Q: The target is an ArsR family transcriptional regulator, possibly one domain of it, and the binder is a nanobody. What are the two sequences, and where do the judgments come from?
Target: MVNKQFWKDYSFIMRSKQRKTILLVMERPMTVTEIKNKTDLSLSDTSRVLRRFKIEGLAKCINPEDHLGRIYQLSERGEKIKEKLEKS
Starting binder: QVKLEESGGGLVQAGRSLRLSCAASEHFAGILLTGWFRQAPGKERESVAVIFGDAGDTSYADSVKGRFTISRDNAKKTLYLQMNSLKPEDTAVYYCAAATFRGDDDISWGQGTQVTVSS

In silico complex, binder last:
Amino acid sequence: MVNKQFWKDYSFIMRSKQRKTILLVMERPMTVTEIKNKTDLSLSDTSRVLRRFKIEGLAKCINPEDHLGRIYQLSERGEKIKEKLEKS
Amino acid sequence: QVKLEESGGGLVQAGRSLRLSCAASEHFAGILLTGWFRQAPGKERESVAVIFGDAGDTSYADSVKGRFTISRDNAKKTLYLQMNSLKPEDTAVYYCAAATFRGDDDISWGQGTQVTVSS
């Protein structure tokens, strides 16, 4: 379903190659390092993008209290955008 | 900032057709999304049809699939919605919308055109 929120989320992703790259590799709950290693991005860039995904509601941090490695998972909204990009 | 102006709305009998037009102030190249929303009295604005980017793949609300067709003429800077087999439930204000690459967060909206379908 392509509602107003979907338009905002799609546009947010499509305006950045880094956001597209990171979104497309997030296939399951993954640590920041696991995500970085599937891209050519730095750890700092990867972390910054994931924090923005969390703020925008496209991802969540599953273990906010764990200091050993943060794990991110796409929200339902994030999954909808990923699904759209994979079908294009 | 792209400006959008809808036309083609009106009063029509159920079963008949209407074609909506949306004139854009700028070329559609570089648009991420363009499409049509509608809002019936007392309801939230809902997506009707969308064209994605330059590739032009489309998506439709289930309630209009098979009856409505979205299309775009880039040379004329115009978006269309062909509405066939109209039903009273299609009665709404129809809005043209666009989102661009230029980084503004907001969806650009037209002023809307009223479509009223009588039984």

A: Both are numbered sequentially along the chain shown. The structures and outcomes are all computed, not measured: each effect comes from comparing how a structure prediction model rates the interface before and after a swap, so real binding remains unknown.

Q: Trial 1 makes three swaps in the starting design: L32E and G35S in CDR1, and F52M in CDR2. How do they fare?

A: The predicted effect is strongly negative, so the starting design stays the current lead. Before the swaps, the binder's L32 lies against target S11 and M14, F52 covers target V2, F6, Y10 and K84, and G35 sits close to target W7. Afterward the model finds no reliable placement for any of the three. One likely factor is the charge that L32E brings to a greasy contact, but the swaps came together and can't be judged separately.

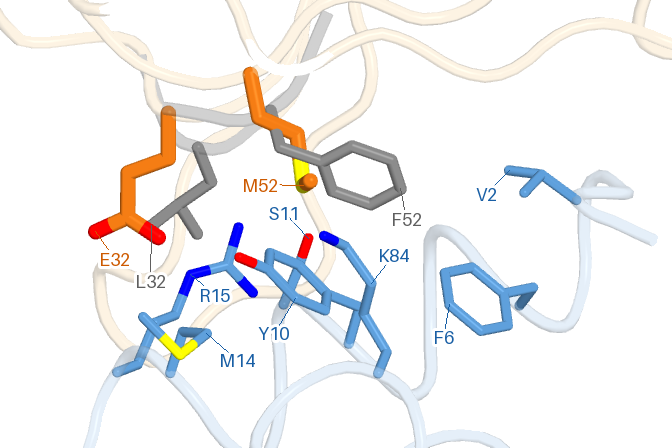
L32E and F52M near target residues V2, F6, Y10, S11, M14, R15 and K84, with the old side chains gray, the new ones orange and the target blue, laid onto the earlier pose. Only one of the repeated predictions is pictured each time, with dashes for its possible hydrogen bonds; some don't hold up in repeat predictions, and the text doesn't count them.

Q: Trial 2 is G53V, in CDR2. What does a side chain do there?

A: It is favored by the calculation, plainly so, and G53V is carried forward in the new current lead. Neither the glycine nor the valine has a lasting contact with the target, so the contacts don't explain the gain. Valine is less flexible than glycine and may steady the loop, though that is only an inference.

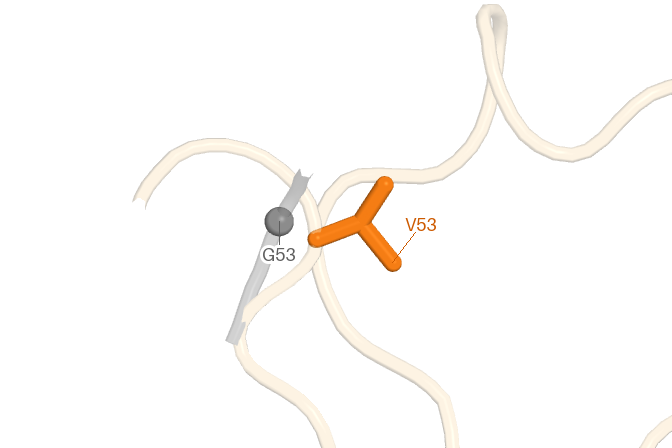
G53V in CDR2, with no target residue close enough to be drawn.

Q: Trial 3 puts a large aromatic in CDR3: G103W. Does it find something to hold?

A: The swap is disfavored by the calculation, and the current lead stands. G103 only grazes target R15, and W103 does no more than that, despite its size. The binder's D57 gains a hydrogen bond to target S88, but this doesn't rescue the prediction. Perhaps the bulky ring costs more than it returns here.

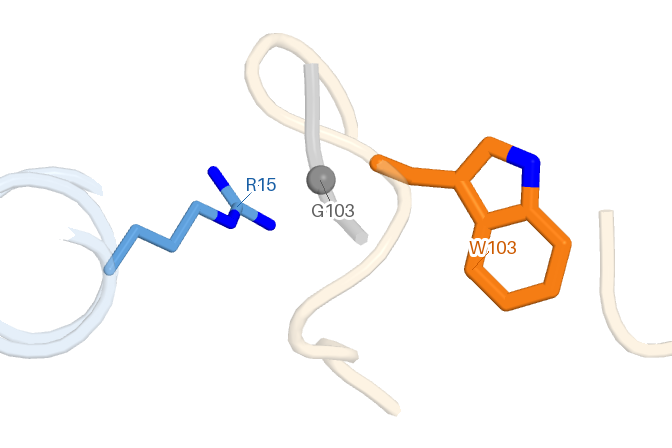
G103W in CDR3, beside target residue R15.

Q: Trial 4 combines V50M in CDR2 with A98W and T100D in CDR3. What is the verdict?

A: Strongly negative, so none of the three is kept. Yet the listed contacts survive: position 50 still lies against target V2 and W7, position 98 still brushes W7, and the backbone at position 100 still hydrogen-bonds to target R15. The backbone of G103 even adds a hydrogen bond to R15. The contacts therefore don't account for the drop, and nothing here shows which swap is responsible.

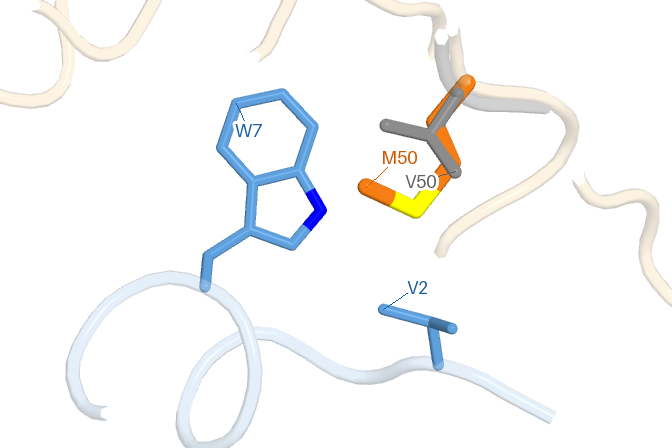
V50M in CDR2, beside target residues V2 and W7.

Q: Trial 5 tests CDR1 position 35 alone, with G35R. What happens near target W7?

A: The predicted effect is strongly negative, and the glycine stays. G35 makes only light contact with W7, but with arginine in its place the model can no longer position the residue with any confidence. A long, charged side chain is probably too large for this spot.

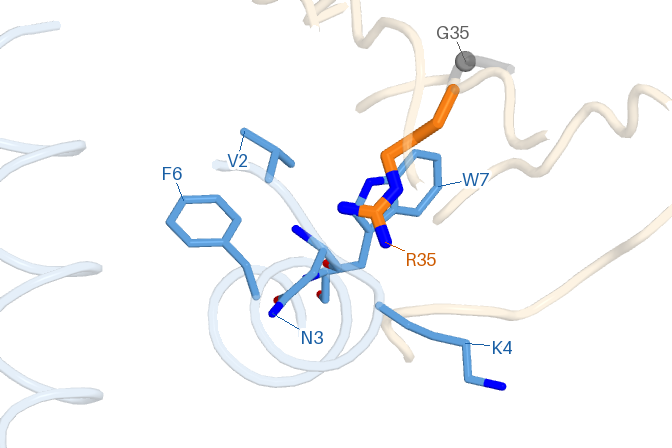
G35R laid onto the earlier pose, near target residues V2, N3, K4, F6 and W7.

Q: Trial 6 is D54E in CDR2, which keeps the charge and lengthens the side chain. Does the length matter?

A: The calculation sees essentially no change, so D54 remains in the current lead. Both versions sit at the edge of target M14 with only slight contact. With the same charge and no new partner, a neutral result is unsurprising.

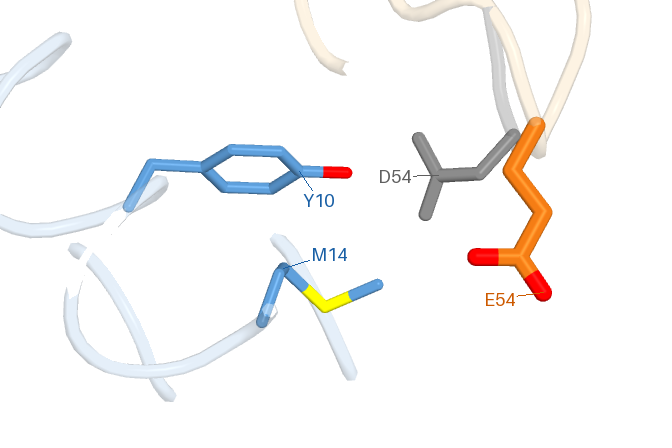
D54E in CDR2, near target residues Y10 and M14.

Q: Trial 7 returns to CDR2 position 52 with a single swap, F52I. Can a branched aliphatic side chain stand in for the ring?

A: It is strongly disfavored by the calculation, and F52 is retained. The phenylalanine touches target V2, F6, Y10 and K84, whereas the isoleucine has no dependable placement. Isoleucine is still greasy, so the loss suggests that the broad aromatic ring matters beside F6 and Y10.

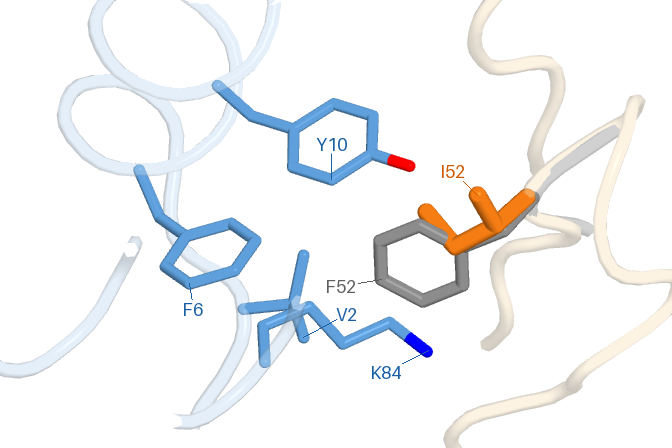
F52I laid onto the earlier pose, near target residues V2, F6, Y10 and K84.

Q: Trial 8 is L32I in CDR1, a change of shape with no change in size or greasiness. What does it do?

A: The predicted effect is positive, and L32I joins G53V in the new current lead. Leucine rests on target S11 and M14; isoleucine keeps both and adds Y10. The binder's A99 loses its contact with target W7 in exchange. The branched side chain probably suits this patch better.

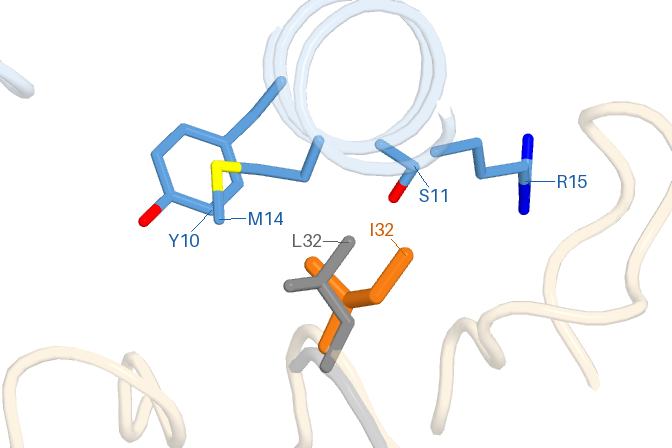
L32I in CDR1, near target residues Y10, S11, M14 and R15.

Q: Trial 9 is I107E in CDR3, placing an acid near target K4. Does the opposite charge help?

A: No, the predicted effect is strongly negative, and I107 stays. The isoleucine touches both K4 and W7, but the glutamate keeps only W7. Elsewhere, the binder's F37 and W109 let go of K4 and D54 leaves M14, while A99 gains W7 and F101 gains M14. A likely reason is that a charged group is a poor match for the greasy surface of W7.

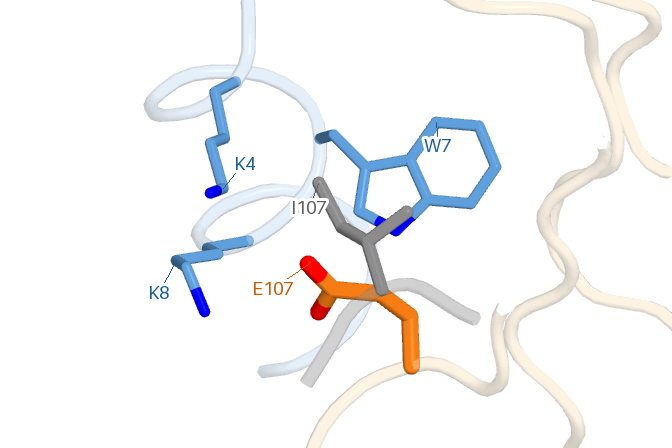
I107E in CDR3, near target residues K4, W7 and K8.

Q: Trial 10 is L33P in CDR1. How does proline behave between target W7 and Y10?

A: This swap is strongly disfavored by the calculation, so L33 remains. Proline still touches W7 and Y10, but its surroundings suffer: the binder's I32 loses S11, D54 loses M14, and the backbone of T100 loses its hydrogen bond to R15. Proline's rigid backbone may disturb the loop.

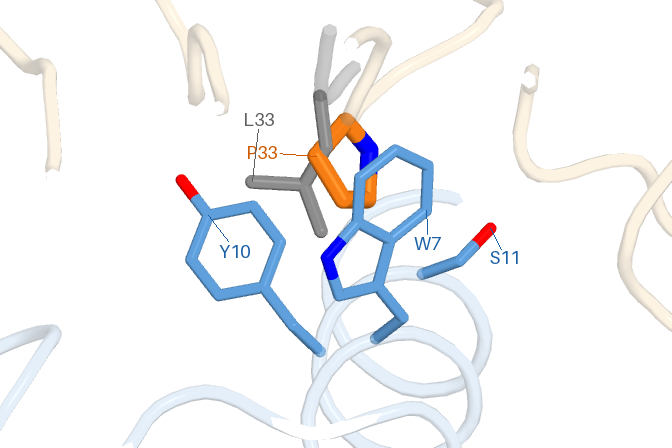
L33P in CDR1, near target residues W7, Y10 and S11.

Q: Trial 11 trims a methyl group in CDR3: T100S. Is the link to target R15 affected?

A: There is no meaningful change in the prediction, and T100 is kept. The hydrogen bond to R15 comes from the binder's backbone, so it persists with serine. That probably explains why so small a side-chain change matters little.

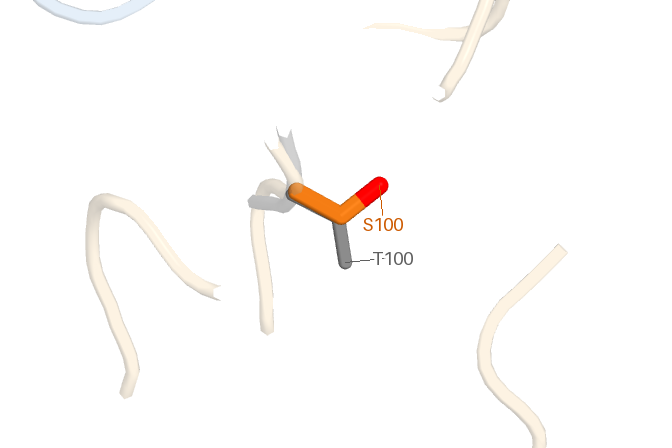
T100S in CDR3, with no target residue close enough to be drawn.

Q: Trial 12 is G35V, a compact greasy side chain at CDR1 position 35. Does it suit the neighborhood of W7?

A: The calculation disfavors it strongly, and G35 stays in the current lead. The glycine's light touch on W7 gives way to a valine the model can't place reliably. Since valine is uncharged and much smaller than arginine, bulk itself seems to be a problem here.

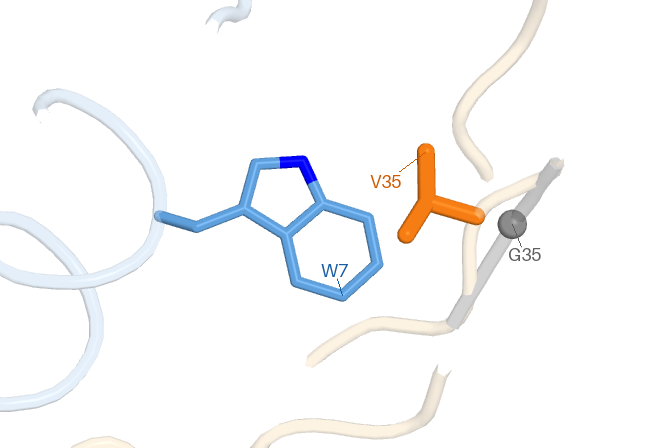
G35V laid onto the earlier pose, near target residue W7.

Q: Trial 13 joins L33W and T34V in CDR1 with D54Y in CDR2. What do the larger aromatics bring?

A: More contacts in places, but a strongly negative predicted effect, so all three are dropped. W33 keeps W7 and Y10 and adds hydrogen bonds to the backbone of W7 and to S11. Y54 stays on M14, while V34 loses the light touch T34 had on W7. The binder's S47 and F52 gain W7, but F37 loses K4, V50 loses V2 and A97 loses W7. The added bulk may push neighbors out of place, though no single swap can be blamed.

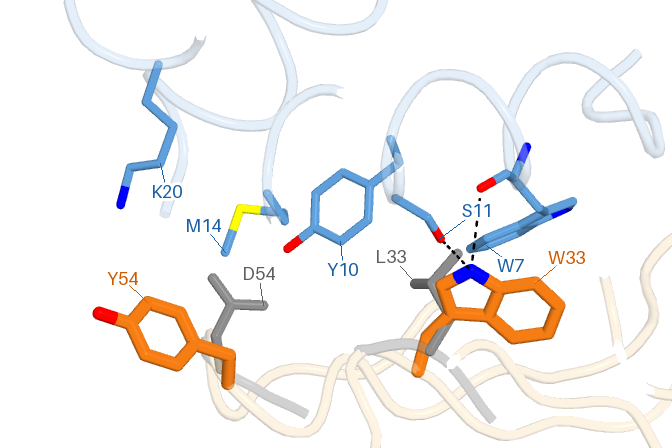
L33W and D54Y, near target residues W7, Y10, S11, M14 and K20.

Q: Trial 14 is F52T, a small, partly polar side chain in CDR2. How much of the old contact survives?

A: Very little, and the predicted effect is strongly negative; F52 stays. Threonine touches only Y10, giving up V2, F6 and K84. The binder's S47 trades its hydrogen bond to the V2 backbone for looser contact with V2 and N3, D54 loses M14, and W109 loses K4. A55 gains S88, which doesn't compensate. Threonine is probably too small to cover this patch.

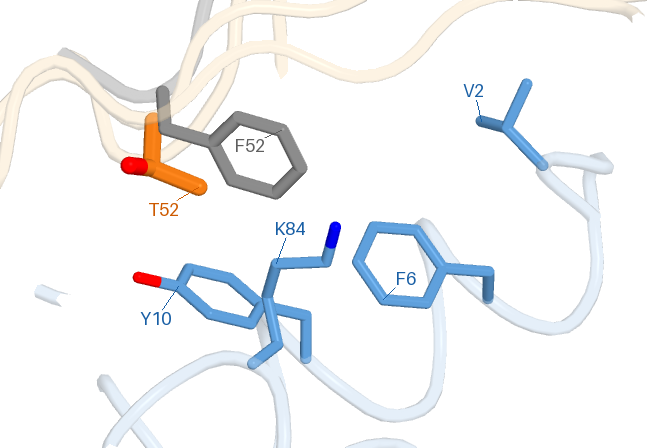
F52T in CDR2, near target residues V2, F6, Y10 and K84.

Q: Trial 15 combines I32Y in CDR1, S59P in CDR2 and G103D in CDR3. Where does that leave the design?

A: Strongly disfavored by the calculation, with the current lead unchanged. I32 had been resting on Y10, S11 and M14, while S59 grazed V2 and G103 grazed R15. None of the replacements is placed with confidence. Tyrosine may be too large for the space isoleucine fills, but the three effects can't be separated.

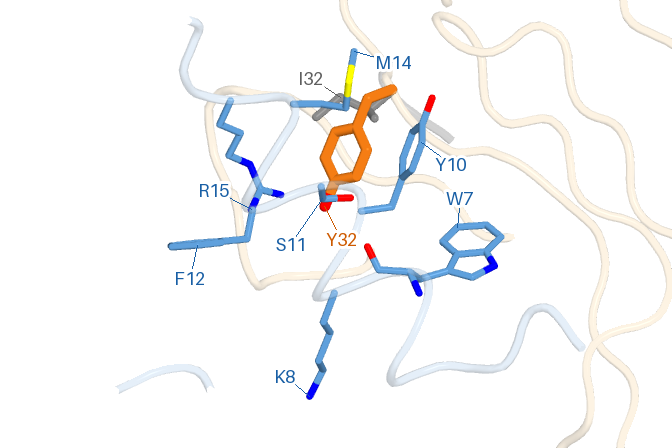
I32Y laid onto the earlier pose, near target residues W7, K8, Y10, S11, F12, M14 and R15.

Q: Trial 16 is I32Q, a polar side chain at the same CDR1 position. Does it hold the patch?

A: Only in part, and the predicted effect is strongly negative, so I32 remains. Glutamine keeps S11 but loses Y10 and M14. The backbone hydrogen bond from T100 to R15 also disappears, although A99 regains W7. A polar group is probably a poor partner for M14 and the ring of Y10.

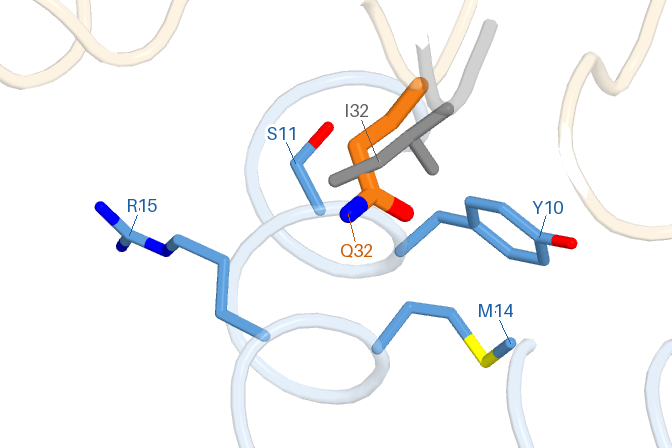
I32Q in CDR1, near target residues Y10, S11, M14 and R15.

Q: Trial 17 is G35T, another modest side chain at CDR1 position 35. What does the model make of it?

A: It is strongly disfavored, and the glycine is kept. As with arginine and valine, the new residue has no trustworthy position beside W7. Threonine is small and partly polar, so the likely common fault is having a side chain there at all.

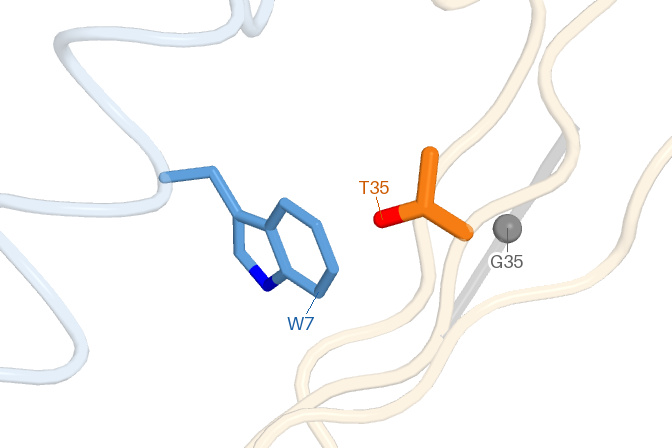
G35T in CDR1, near target residue W7.

Q: Trial 18 joins L33I and T34V in CDR1 with F101Y in CDR3. How does this set do?

A: The predicted effect is positive, and all three swaps enter the current lead. I33 keeps the contacts of L33 with W7 and Y10, and V34 still brushes W7. Y101 now rests firmly on M14, where F101 only skimmed M14 and R15. That firmer contact may contribute, but the credit belongs to the set.

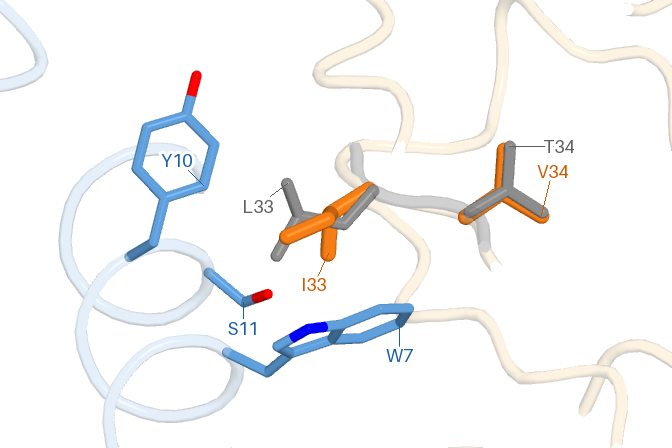
L33I and T34V in CDR1, near target residues W7, Y10 and S11.

Q: Which design is the overall best, and how does it compare with the start?

A: It is the lead from trial 18, carrying G53V, L32I, L33I, T34V and F101Y, and it is predicted to be far better than the starting design.
Final binder: QVKLEESGGGLVQAGRSLRLSCAASEHFAGIIIVGWFRQAPGKERESVAVIFVDAGDTSYADSVKGRFTISRDNAKKTLYLQMNSLKPEDTAVYYCAAATYRGDDDISWGQGTQVTVSS

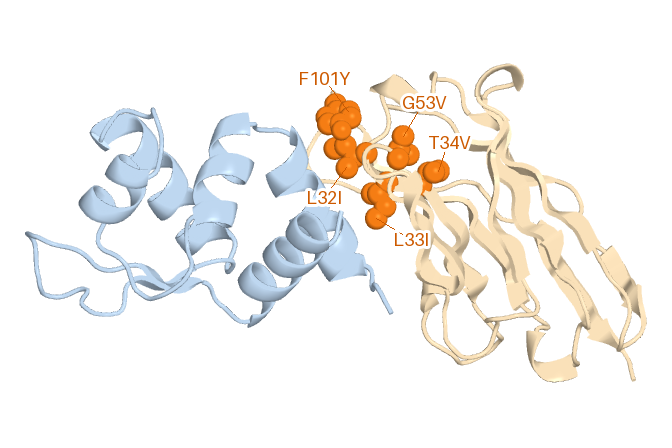
The whole final complex, with the target pale blue, the binder pale orange and the side chains that differ from the start shown as orange spheres.

Q: What, then, does this target want from a binder?

A: The predictions favor a greasy, well-fitted surface over the target's W7, Y10 and M14, held at its edges by polar links. At binder position 52, keep phenylalanine: isoleucine and threonine each fail alone, and methionine fails within a set. Position 32 wants a compact aliphatic, with isoleucine preferred to leucine; glutamine fails alone, and glutamate and tyrosine fail in sets. At position 33, leucine and isoleucine both serve, while proline is disfavored. Position 107 favors isoleucine against W7 and K4, and not an acid.

Leave position 35 as glycine, since every side chain tried there fares badly, serine only in a set. Position 103 also looks best as glycine: tryptophan alone is disfavored. Valine at 53 helps for reasons the contacts don't show, and tyrosine at 101 is promising but untested alone.

For the polar links, the final model pairs the binder's D57 with target K84, and D105 with R15 and R52. The backbone at position 100 also reaches R15, and serine is tolerated there. Above all, avoid charge or polarity in the greasy center, and don't count new contacts as success: tryptophan at 33 came with extra hydrogen bonds in a set that was still strongly disfavored.